Interviewer: The target is a DUF4868 domain-containing protein from Methylocystis: MHFIIDIDSGDTISGWLAPDNPSSVPLFIVSIPGREDIELRANVLREGIRDLGLHATGECGFAISTDLIPDLPNIRDLEIVEAATRLPIYRRFQADLDVARKIFLFDCSVIPQRRIVNEIKNRFSLAYMNSERNGLETTVAIIANPYNQSIFISGRSVLMRYNDLLKEKGYVRAALLREPHEELAERLYFFNFLVREGDAESFAQYTTGARNLLEFARDLPFNDVKALTSAFRASTEQQRRELMSPMTKVFGCDVDEPPKHANVSKALDSLADFEVVGTRERFALFKDLLAGAVGVNILGDEEPVVFQSVKTLASNLAKIGIVNDLLADDLALYSFAEDAINEGLTNPEGMMQREI

The starting minibinder has 81 residues: MKVNFAKYIDKFGSEVFYYLMMLFDAGEEKYKDDEEKGEKVKKKFLKKLKEAADSDDAKEKFEEIKDEILEALDLEEEDVF

Structure prediction before any mutation:
């Protein structure tokens, strides 16, 4: 979908939204704490949006005024969402509560450490988790939103699609890398448990584009290195493609591009231009770097949580040659990132940021 | 009955995933010689989680349920994280 907020003057809020189905008329929900939600059908014709081919009729604009909400200028906390998807498109900035920065946190974990992410998201006017679940047009509209100054985005969206726009729009780009064996171990544990115990809704939500990995994870013998080795040797090409080097895919590849060693160099060049690069294994340093880039400590006392069974599986995976081959690009990426971080600690003049 | 991870992650945050893993995997090991009791423990906490997810104070109730799960399994947070 495409959307823009044109203005919030205090007594008027206006904008437009073109849904993925360009023939549908969008419905908005206005939420104010302590009040019933207000449904608002698009009520402003946008001939320019129709003429651009983004909406069939142009019936995609909205205006909210004191006619609809008499005390609109006095409302501190107001949110507008698109009704069909529940996607937030606007929230009023609260200067005493909200961080006046735009941040994209690239966290490549399939299960983001939600303790970290949930603590951050409540500090921003708008927050968007699991950014990789949004389409290109929706992600671009979120990033390019010209009216909101307080935006937090997290996920494993393919960097190559959005990096130039993020730089143009003044985002703090932060990357939180993870030791590749631990990342794979957590992914395998999550999908194994999801297949065993997840309901149909959870299965549909978490498994789109990961069916081959789910089938691979279903019967994995996590505590038996010989049996794990046999399982990885028996993996299909499709399964290996879903297993291999996810961090190199995010930072160094195009959408459907399989990772190669040359993509490690692309990932490192991109990360060298980021405002913040850190690792889960040195999370205290990541918190300090992020606080420096943002101007305030937004992570508080939260720390990443690693389940001990995941650490045990990661140790077993590290003994398996074919696993190390599948992760070779991420192992190289992670090693160079660690070296650059360590070099920055001995040479604090910013050379580390250029070499990641 | 299968677990609605999507609803629970939305209401409680993703940490609930690890507590569900404890209930199913550590609970199964703890009660491997008494499967009926193991099933009762799982059903008890799944019911508590469902009721908490439907409440206005889901996250606060989840903090209490975390402690109850650890106690029922004879675990400390430092033993599993």
């Amino acid at each position: 979908m495409h959307f823009i907020i044109d203005i919030d003057s205090g007594d008027t809020i206006s904008g437009w939204l073109a849904p993925d189905n360009p023939s549908s008329v969008p419905l908005f929900i206005v939420s104010i704490p302590g009040r019933e939600d207000i449904e608002l059908r698009a009520n402003v014709l946008r001939e320019g949006i129709r003429d651009l081919g983004l909406h069939a009729t142009g019936e995609c604009g909205f205006a909210i005024s004191t006619d609809l909400i008499p005390d609109l200028p006095n409302i501190r906390d107001l949110e507008i969402v698109e009704a069909a998807t529940r996607l937030p498109i606007y929230r009023r900035f609260q200067a005493d509560l909200d961080v006046a920065r735009k941040i994209f946190l690239f966290d490549c974990s399939v299960i983001p450490q939600r303790r970290i992410v949930n603590e951050i998201k409540n500090r921003f006017s708008l927050a968007y988790m699991n950014s990789e679940r949004n389409g290109l047009e929706t992600t671009v509209a979120i990033i390019a939103n010209p009216y909101n100054q307080s935006i937090f985005i997290s996920g494993r969206s393919v960097l190559m699609r959005y990096n130039d726009l993020l730089k143009e729009k003044g985002y703090v780009r932060a990357a939180l890398l993870r030791e590749p064996h631990e990342e794979l171990a957590e992914r395998l544990y999550f999908f194994n448990f999801l297949v065993r115990e997840g309901d149909a809704e959870s299965f549909a939500q978490y498994t789109t584009g990961a069916r081959n990995l789910l089938e691979f994870a279903r019967d994995l013998p996590f505590n038996d290195v010989k049996a794990l080795t046999s399982a990885f040797r028996a993996s299909t090409e499709q399964q290996r493609r879903e297993l291999m080097s996810p961090m190199t895919k995010v930072f160094g590849c195009d959408v459907d591009e399989p990772p190669k060693h040359a993509n490690v160099s692309k990932a490192l060049d991109s990360l060298a231009d980021f405002e913040v690069v850190g690792t889960r294994e040195r999370f205290a340093l990541f918190k300090d770097l992020l606080a420096g880039a943002v101007g305030v400590n937004i992570l508080g006392d939260e720390e990443p949580v690693v389940f001990q069974s995941v650490k045990t599986l990661a140790s077993n995976l590290a003994k398996i040659g074919i696993v190390n081959d599948l992760l070779a690009d991420d192992l190289a990426l992670y090693s160079f990132a660690e070296d650059a971080i360590n070099e920055g600690l001995t040479n604090p003049e910013g050379m580390m940021q250029r070499e990641i | 009955m299968k677990v609605n991870f999507a609803k629970y992650i939305d209401k409680f945050g993703s940490e609930v995933f690890y507590y569900l893993m404890m209930l199913f995997d550590a609970g199964e090991e703890k009660y491997k010689d008494d499967e009926e009791k193991g099933e009762k423990v799982k059903k008890k906490f799944l019911k508590k989680l469902k009721e908490a997810a439907d409440s206005d104070d889901a996250k606060e109730k989840f903090e209490e349920i975390k402690d109850e799960i650890l106690e029922a399994l004879d675990l400390e947070e430092e033993d599993v994280f």

Where do they meet?

Designer: The binder's first two helices and its end loops cover a helical stretch of the target, including Y189, F190 and F193, and loops around I111 and F307. Residues numbered above 100 are always the target's; the others named here are the binder's. All structures and outcomes are computed, with no binder made or tested.

Interviewer: F5, in helix 1, lies against F193, L194, E197 and G198. Does F5Q improve the fit?

Designer: No, predicted binding worsens greatly, and no reliable pose emerges. A polar amide probably suits this greasy patch poorly.

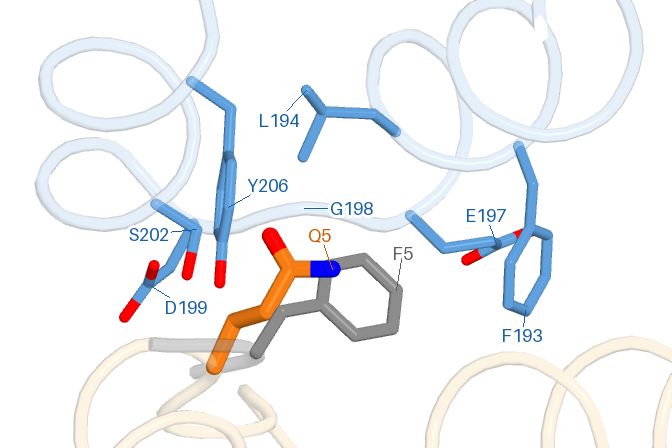
F5Q on the earlier pose, with the old side chain gray, the new orange, and target residues including F193 and L194 blue. Throughout, dashed lines are the polar contacts of just the one model drawn; the discussion ignores those that don't recur across predictions.

Interviewer: A6 touches S202 and Q205; V80 touches F307 and Q308. Is A6N/V80F predicted to bind more tightly or more loosely?

Designer: More loosely. Its placement is uncertain, and either change could be responsible.

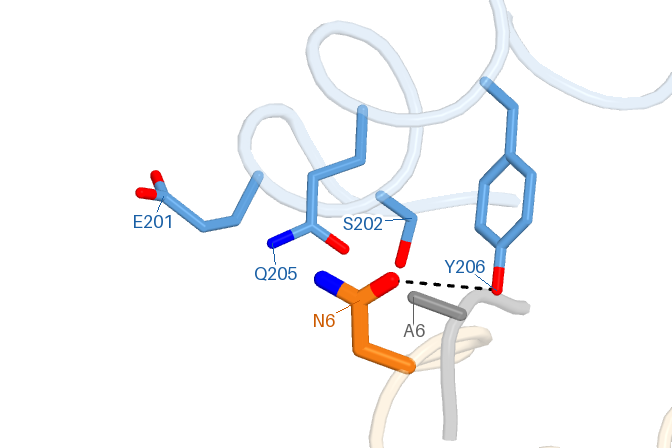
A6N near target E201, S202, Q205 and Y206.

Interviewer: Returning to the ring beside F193 and L194, is F5L a weaker or stronger partner?

Designer: Stronger, by prediction, and it becomes the baseline. Leucine meets F190 and F193, keeping a backbone hydrogen bond to S202. Unlike glutamine it is nonpolar, and its shape may fit better than the ring's.

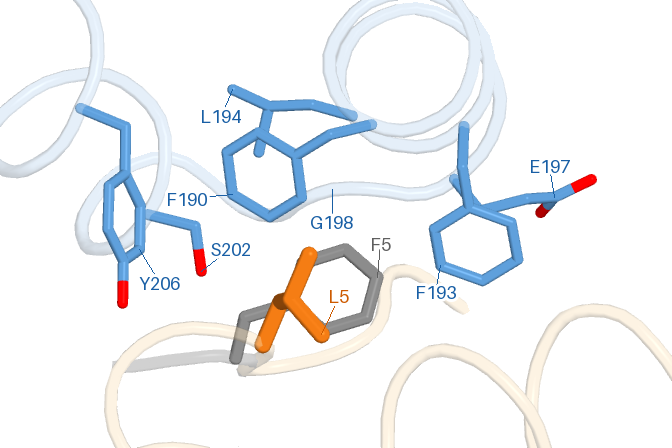
F5L among target F190, F193 and L194.

Interviewer: V3 makes backbone hydrogen bonds with E197 and D199, while F24 rests on F193 and E197. Does V3R/F24M help?

Designer: No, modelled binding is far worse, without a dependable pose. Either the added charge or the lost ring might explain it.

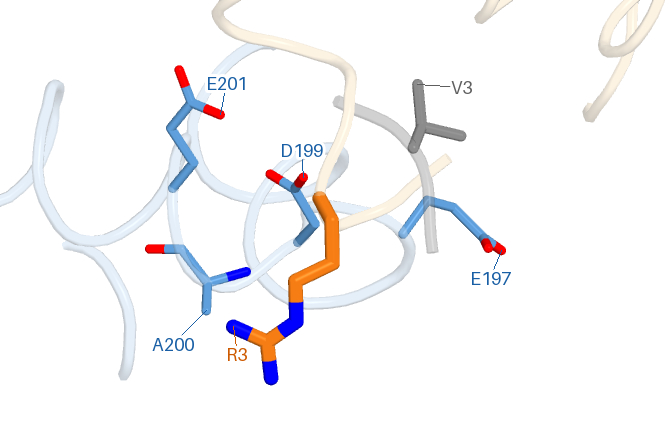
V3R on the earlier pose, near target E197 and D199.

Interviewer: A6 now touches S202, and M21, in helix 2, meets Y189 and F307. Is A6M/M21L tighter or looser?

Designer: Predicted tighter, so both changes join the baseline. M6 reaches P112 and F203, and L21 adds F193, although L5 loses its bond to S202. Broader nonpolar contact probably helps, but neither change can be credited alone.

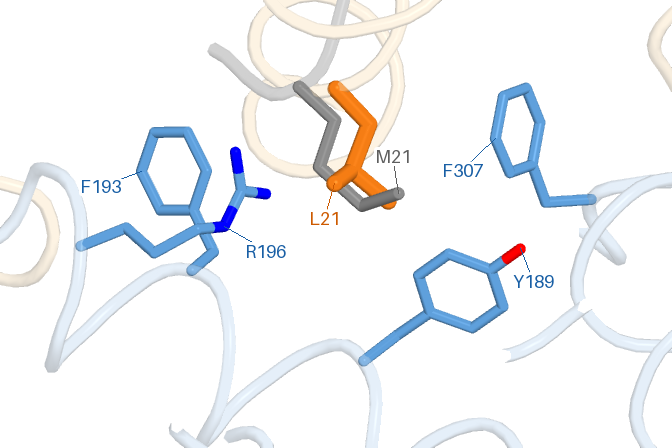
M21L beside target Y189, F193 and F307.

Interviewer: D10 forms a salt bridge with R114, and M22 leans on F307. Is D10N/M22H weaker or stronger?

Designer: Much weaker in the prediction, with no trustworthy pose. Neutralizing the aspartate and putting a polar ring by F307 are both plausible costs.

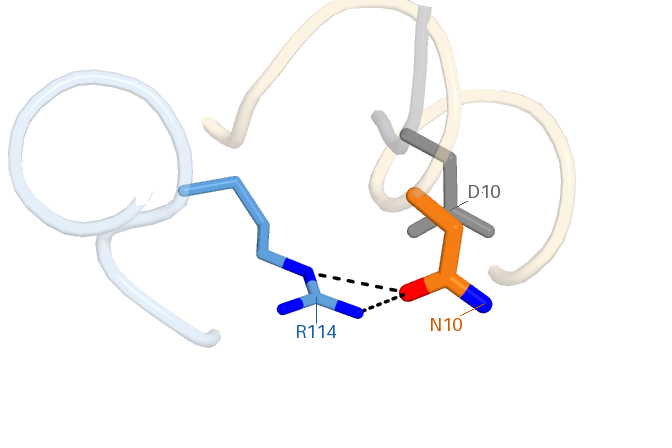
D10N beside target R114.

Interviewer: V3 and L20 both touch F193. Does V3T/L20F improve complementarity?

Designer: No, computed binding worsens. T3 keeps the backbone bonds but loses F193, while F20 still touches it. The lost contact or the added bulk may be to blame.

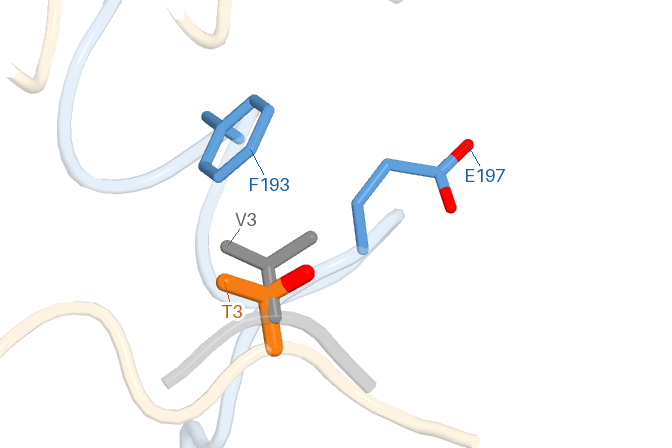
V3T near target F193 and E197.

Interviewer: D79, in the tail, only grazes Q308. Does D79E tighten or loosen the hold?

Designer: Neither; predicted binding is about the same, and the baseline stays. Glutamate also just brushes Q308, so its extra length probably matters little.

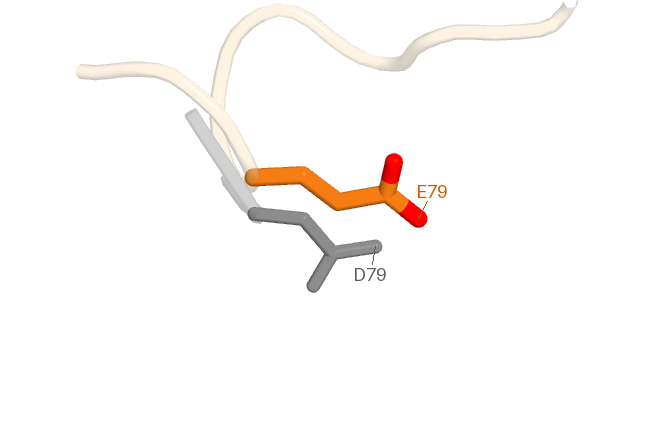
D79E, with no target residue close enough to draw.

Interviewer: K66, in helix 4, sits near R115, another positive charge. Is K66T a weaker or stronger candidate?

Designer: Weaker, as modelled. Threonine makes no lasting target contact, and E15 now touches R115. Removing repulsion might be expected to help, so the contacts don't explain this.

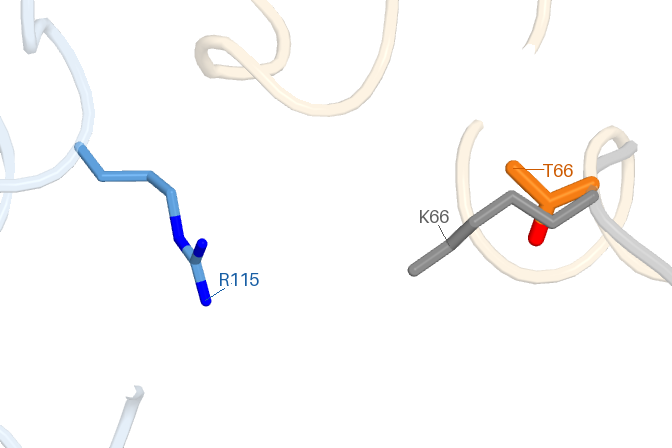
K66T near target R115.

Interviewer: M1 skims E197, while F17 nestles among I111, Y189, F190 and F193. Does M1W/F17Y fit better?

Designer: No, predicted binding falls sharply and the pose is uncertain. Burying a hydroxyl in that nonpolar cluster is a likely cost, though the tryptophan could contribute.

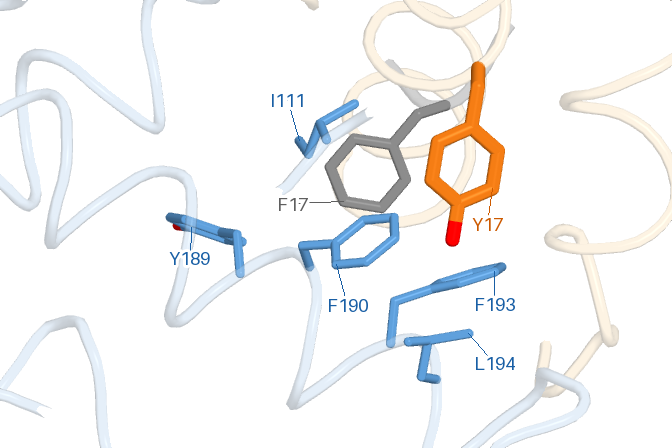
F17Y on the earlier pose, among target I111, Y189, F190 and F193.

Interviewer: I9, in helix 1, lies against R114. Does I9E bind more tightly or loosely in the model?

Designer: More loosely, despite a new salt bridge to R114. The binder shifts, regaining some contacts but parting V3 from F193, L5 from L194 and M6 from P112. Those nonpolar losses seem to outweigh the gains.

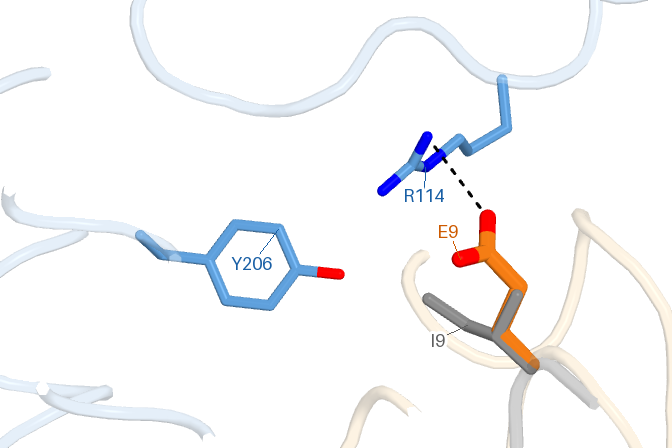
I9E near target R114 and Y206, with the old binder laid onto the new pose.

Interviewer: F24 covers F193 and E197, and D25 pairs with the charge of R196. Is F24W/D25S weaker or stronger?

Designer: Far weaker, by prediction. The pose moves, W24 finds no stable contact, and S25 touches F193 with the salt bridge gone. K2 also loses its hydrogen bond to R196. The larger ring, the missing charge or both may unseat the binder.

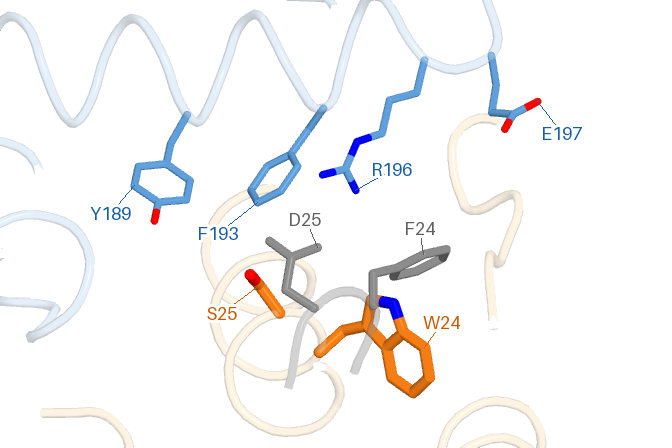
F24W/D25S near target F193, R196 and E197.

Interviewer: Y18, in helix 2, hydrogen-bonds to E186 and rests against V305 and F307. Does Y18A improve the interface?

Designer: No, computed binding is much worse, with no convincing pose. Alanine offers neither ring nor hydroxyl, and either may matter.

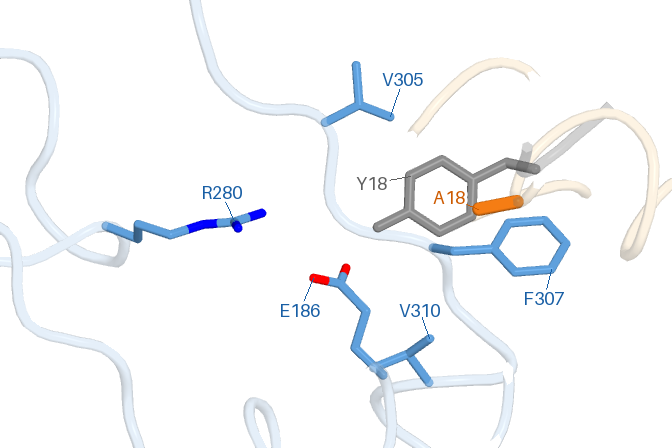
Y18A on the earlier pose, near target E186, V305 and F307.

Interviewer: Back at the isoleucine against R114, is I9A tighter or looser?

Designer: Predicted far looser, and it cannot be placed reliably. Together with I9E, this suggests the position needs nonpolar bulk.

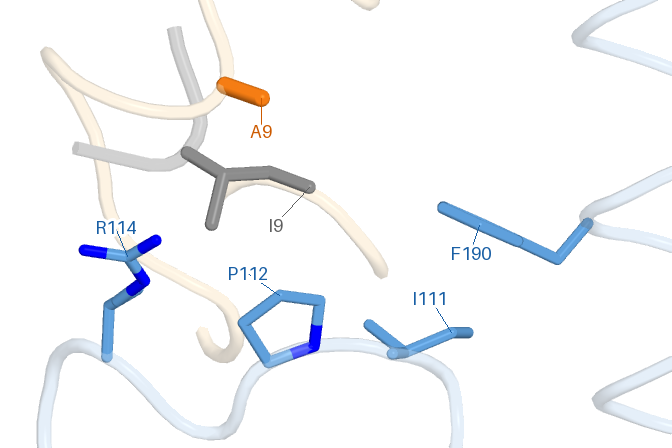
I9A on the earlier pose, near target I111, P112 and R114.

Interviewer: S14, early in helix 2, hydrogen-bonds to Q113. Is S14R a weaker or stronger partner?

Designer: Much weaker, as modelled. Arginine touches I111 and forms a salt bridge with E186, but gives up the Q113 bond. Perhaps a long, charged side chain is costly to accommodate here.

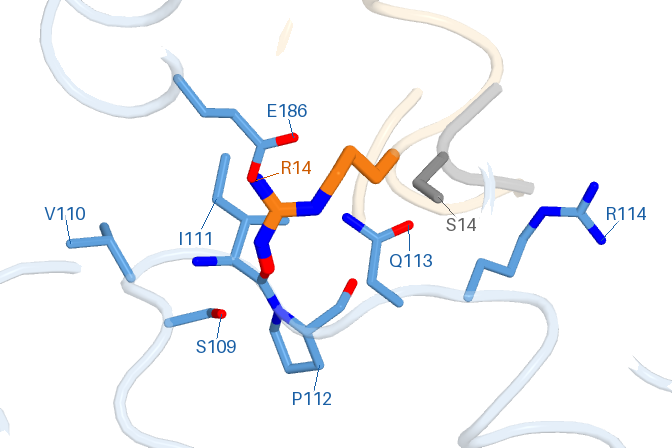
S14R among target I111, Q113 and E186.

Interviewer: M22 sits against F307. Does M22L improve complementarity?

Designer: Yes, predicted binding improves, making this the baseline. Leucine touches the same ring, so the contacts alone don't say why. Its less flexible, nonpolar side chain may settle there more easily.

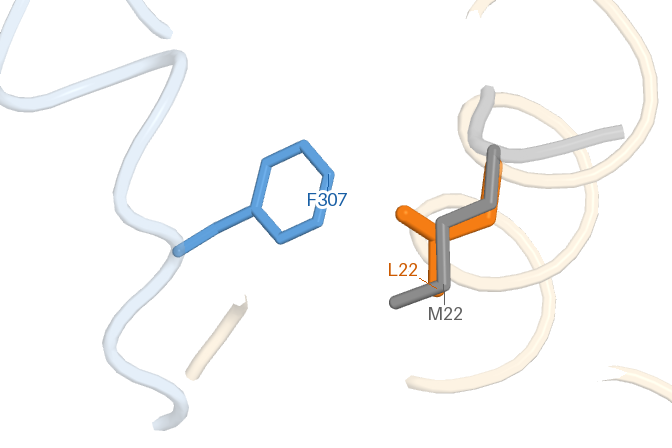
M22L against target F307.

Interviewer: S14 now only skirts I111 through R114, and the terminal F81 lies on V305 and F307. Is S14N/F81V tighter or looser?

Designer: Looser, the prediction says. N14 hydrogen-bonds to Q113 and V81 keeps both partners, but L21 loses F307 as Y19 and V80 gain it. Valine may cover that loop less well, or asparagine may crowd its site.

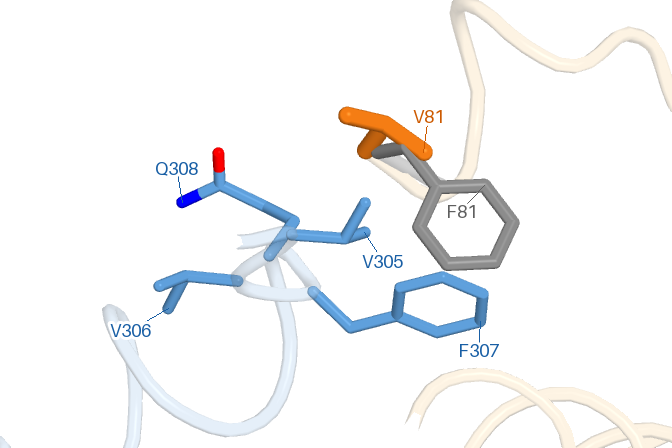
F81V near target V305 and F307.

Interviewer: Which candidate comes out best overall?

Designer: F5L/A6M/M21L/M22L, predicted to bind far better than the start: MKVNLMKYIDKFGSEVFYYLLLLFDAGEEKYKDDEEKGEKVKKKFLKKLKEAADSDDAKEKFEEIKDEILEALDLEEEDVF

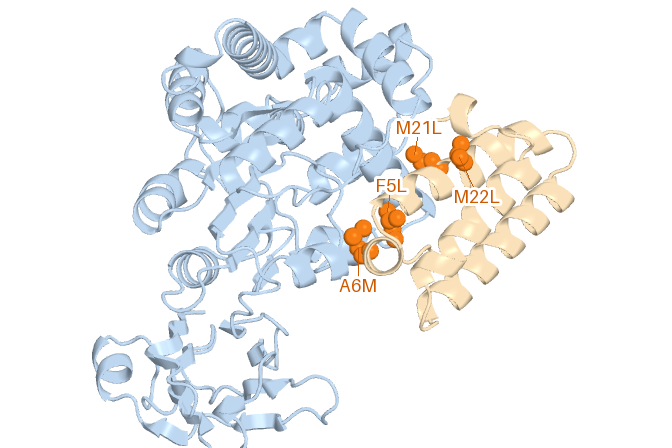
The final complex, with the target pale blue, the binder pale orange and the changed side chains as orange spheres.

Interviewer: What does this target want from a binder?

Designer: The predictions favor a well-fitted nonpolar face over Y189, F190, F193 and F307. That means leucine at binder positions 5 and 22, alongside F17, L20, L21 and F24, with M6 and I9 reaching P112 and F81 covering V305 and F307. Around that face, the favored design keeps Y18 bonded to E186, D25 paired with R196, and backbone hydrogen bonds from V3 and V80.

They disfavor polar residues at 5 and 9, alanine at 9 or 18, and arginine in place of the small S14; a new salt bridge is no guarantee of better predicted binding. They also favor keeping K66, for unclear reasons. Preferences at positions such as 6, 17, 21, 24 and 25 are less certain, because those changes come only in pairs.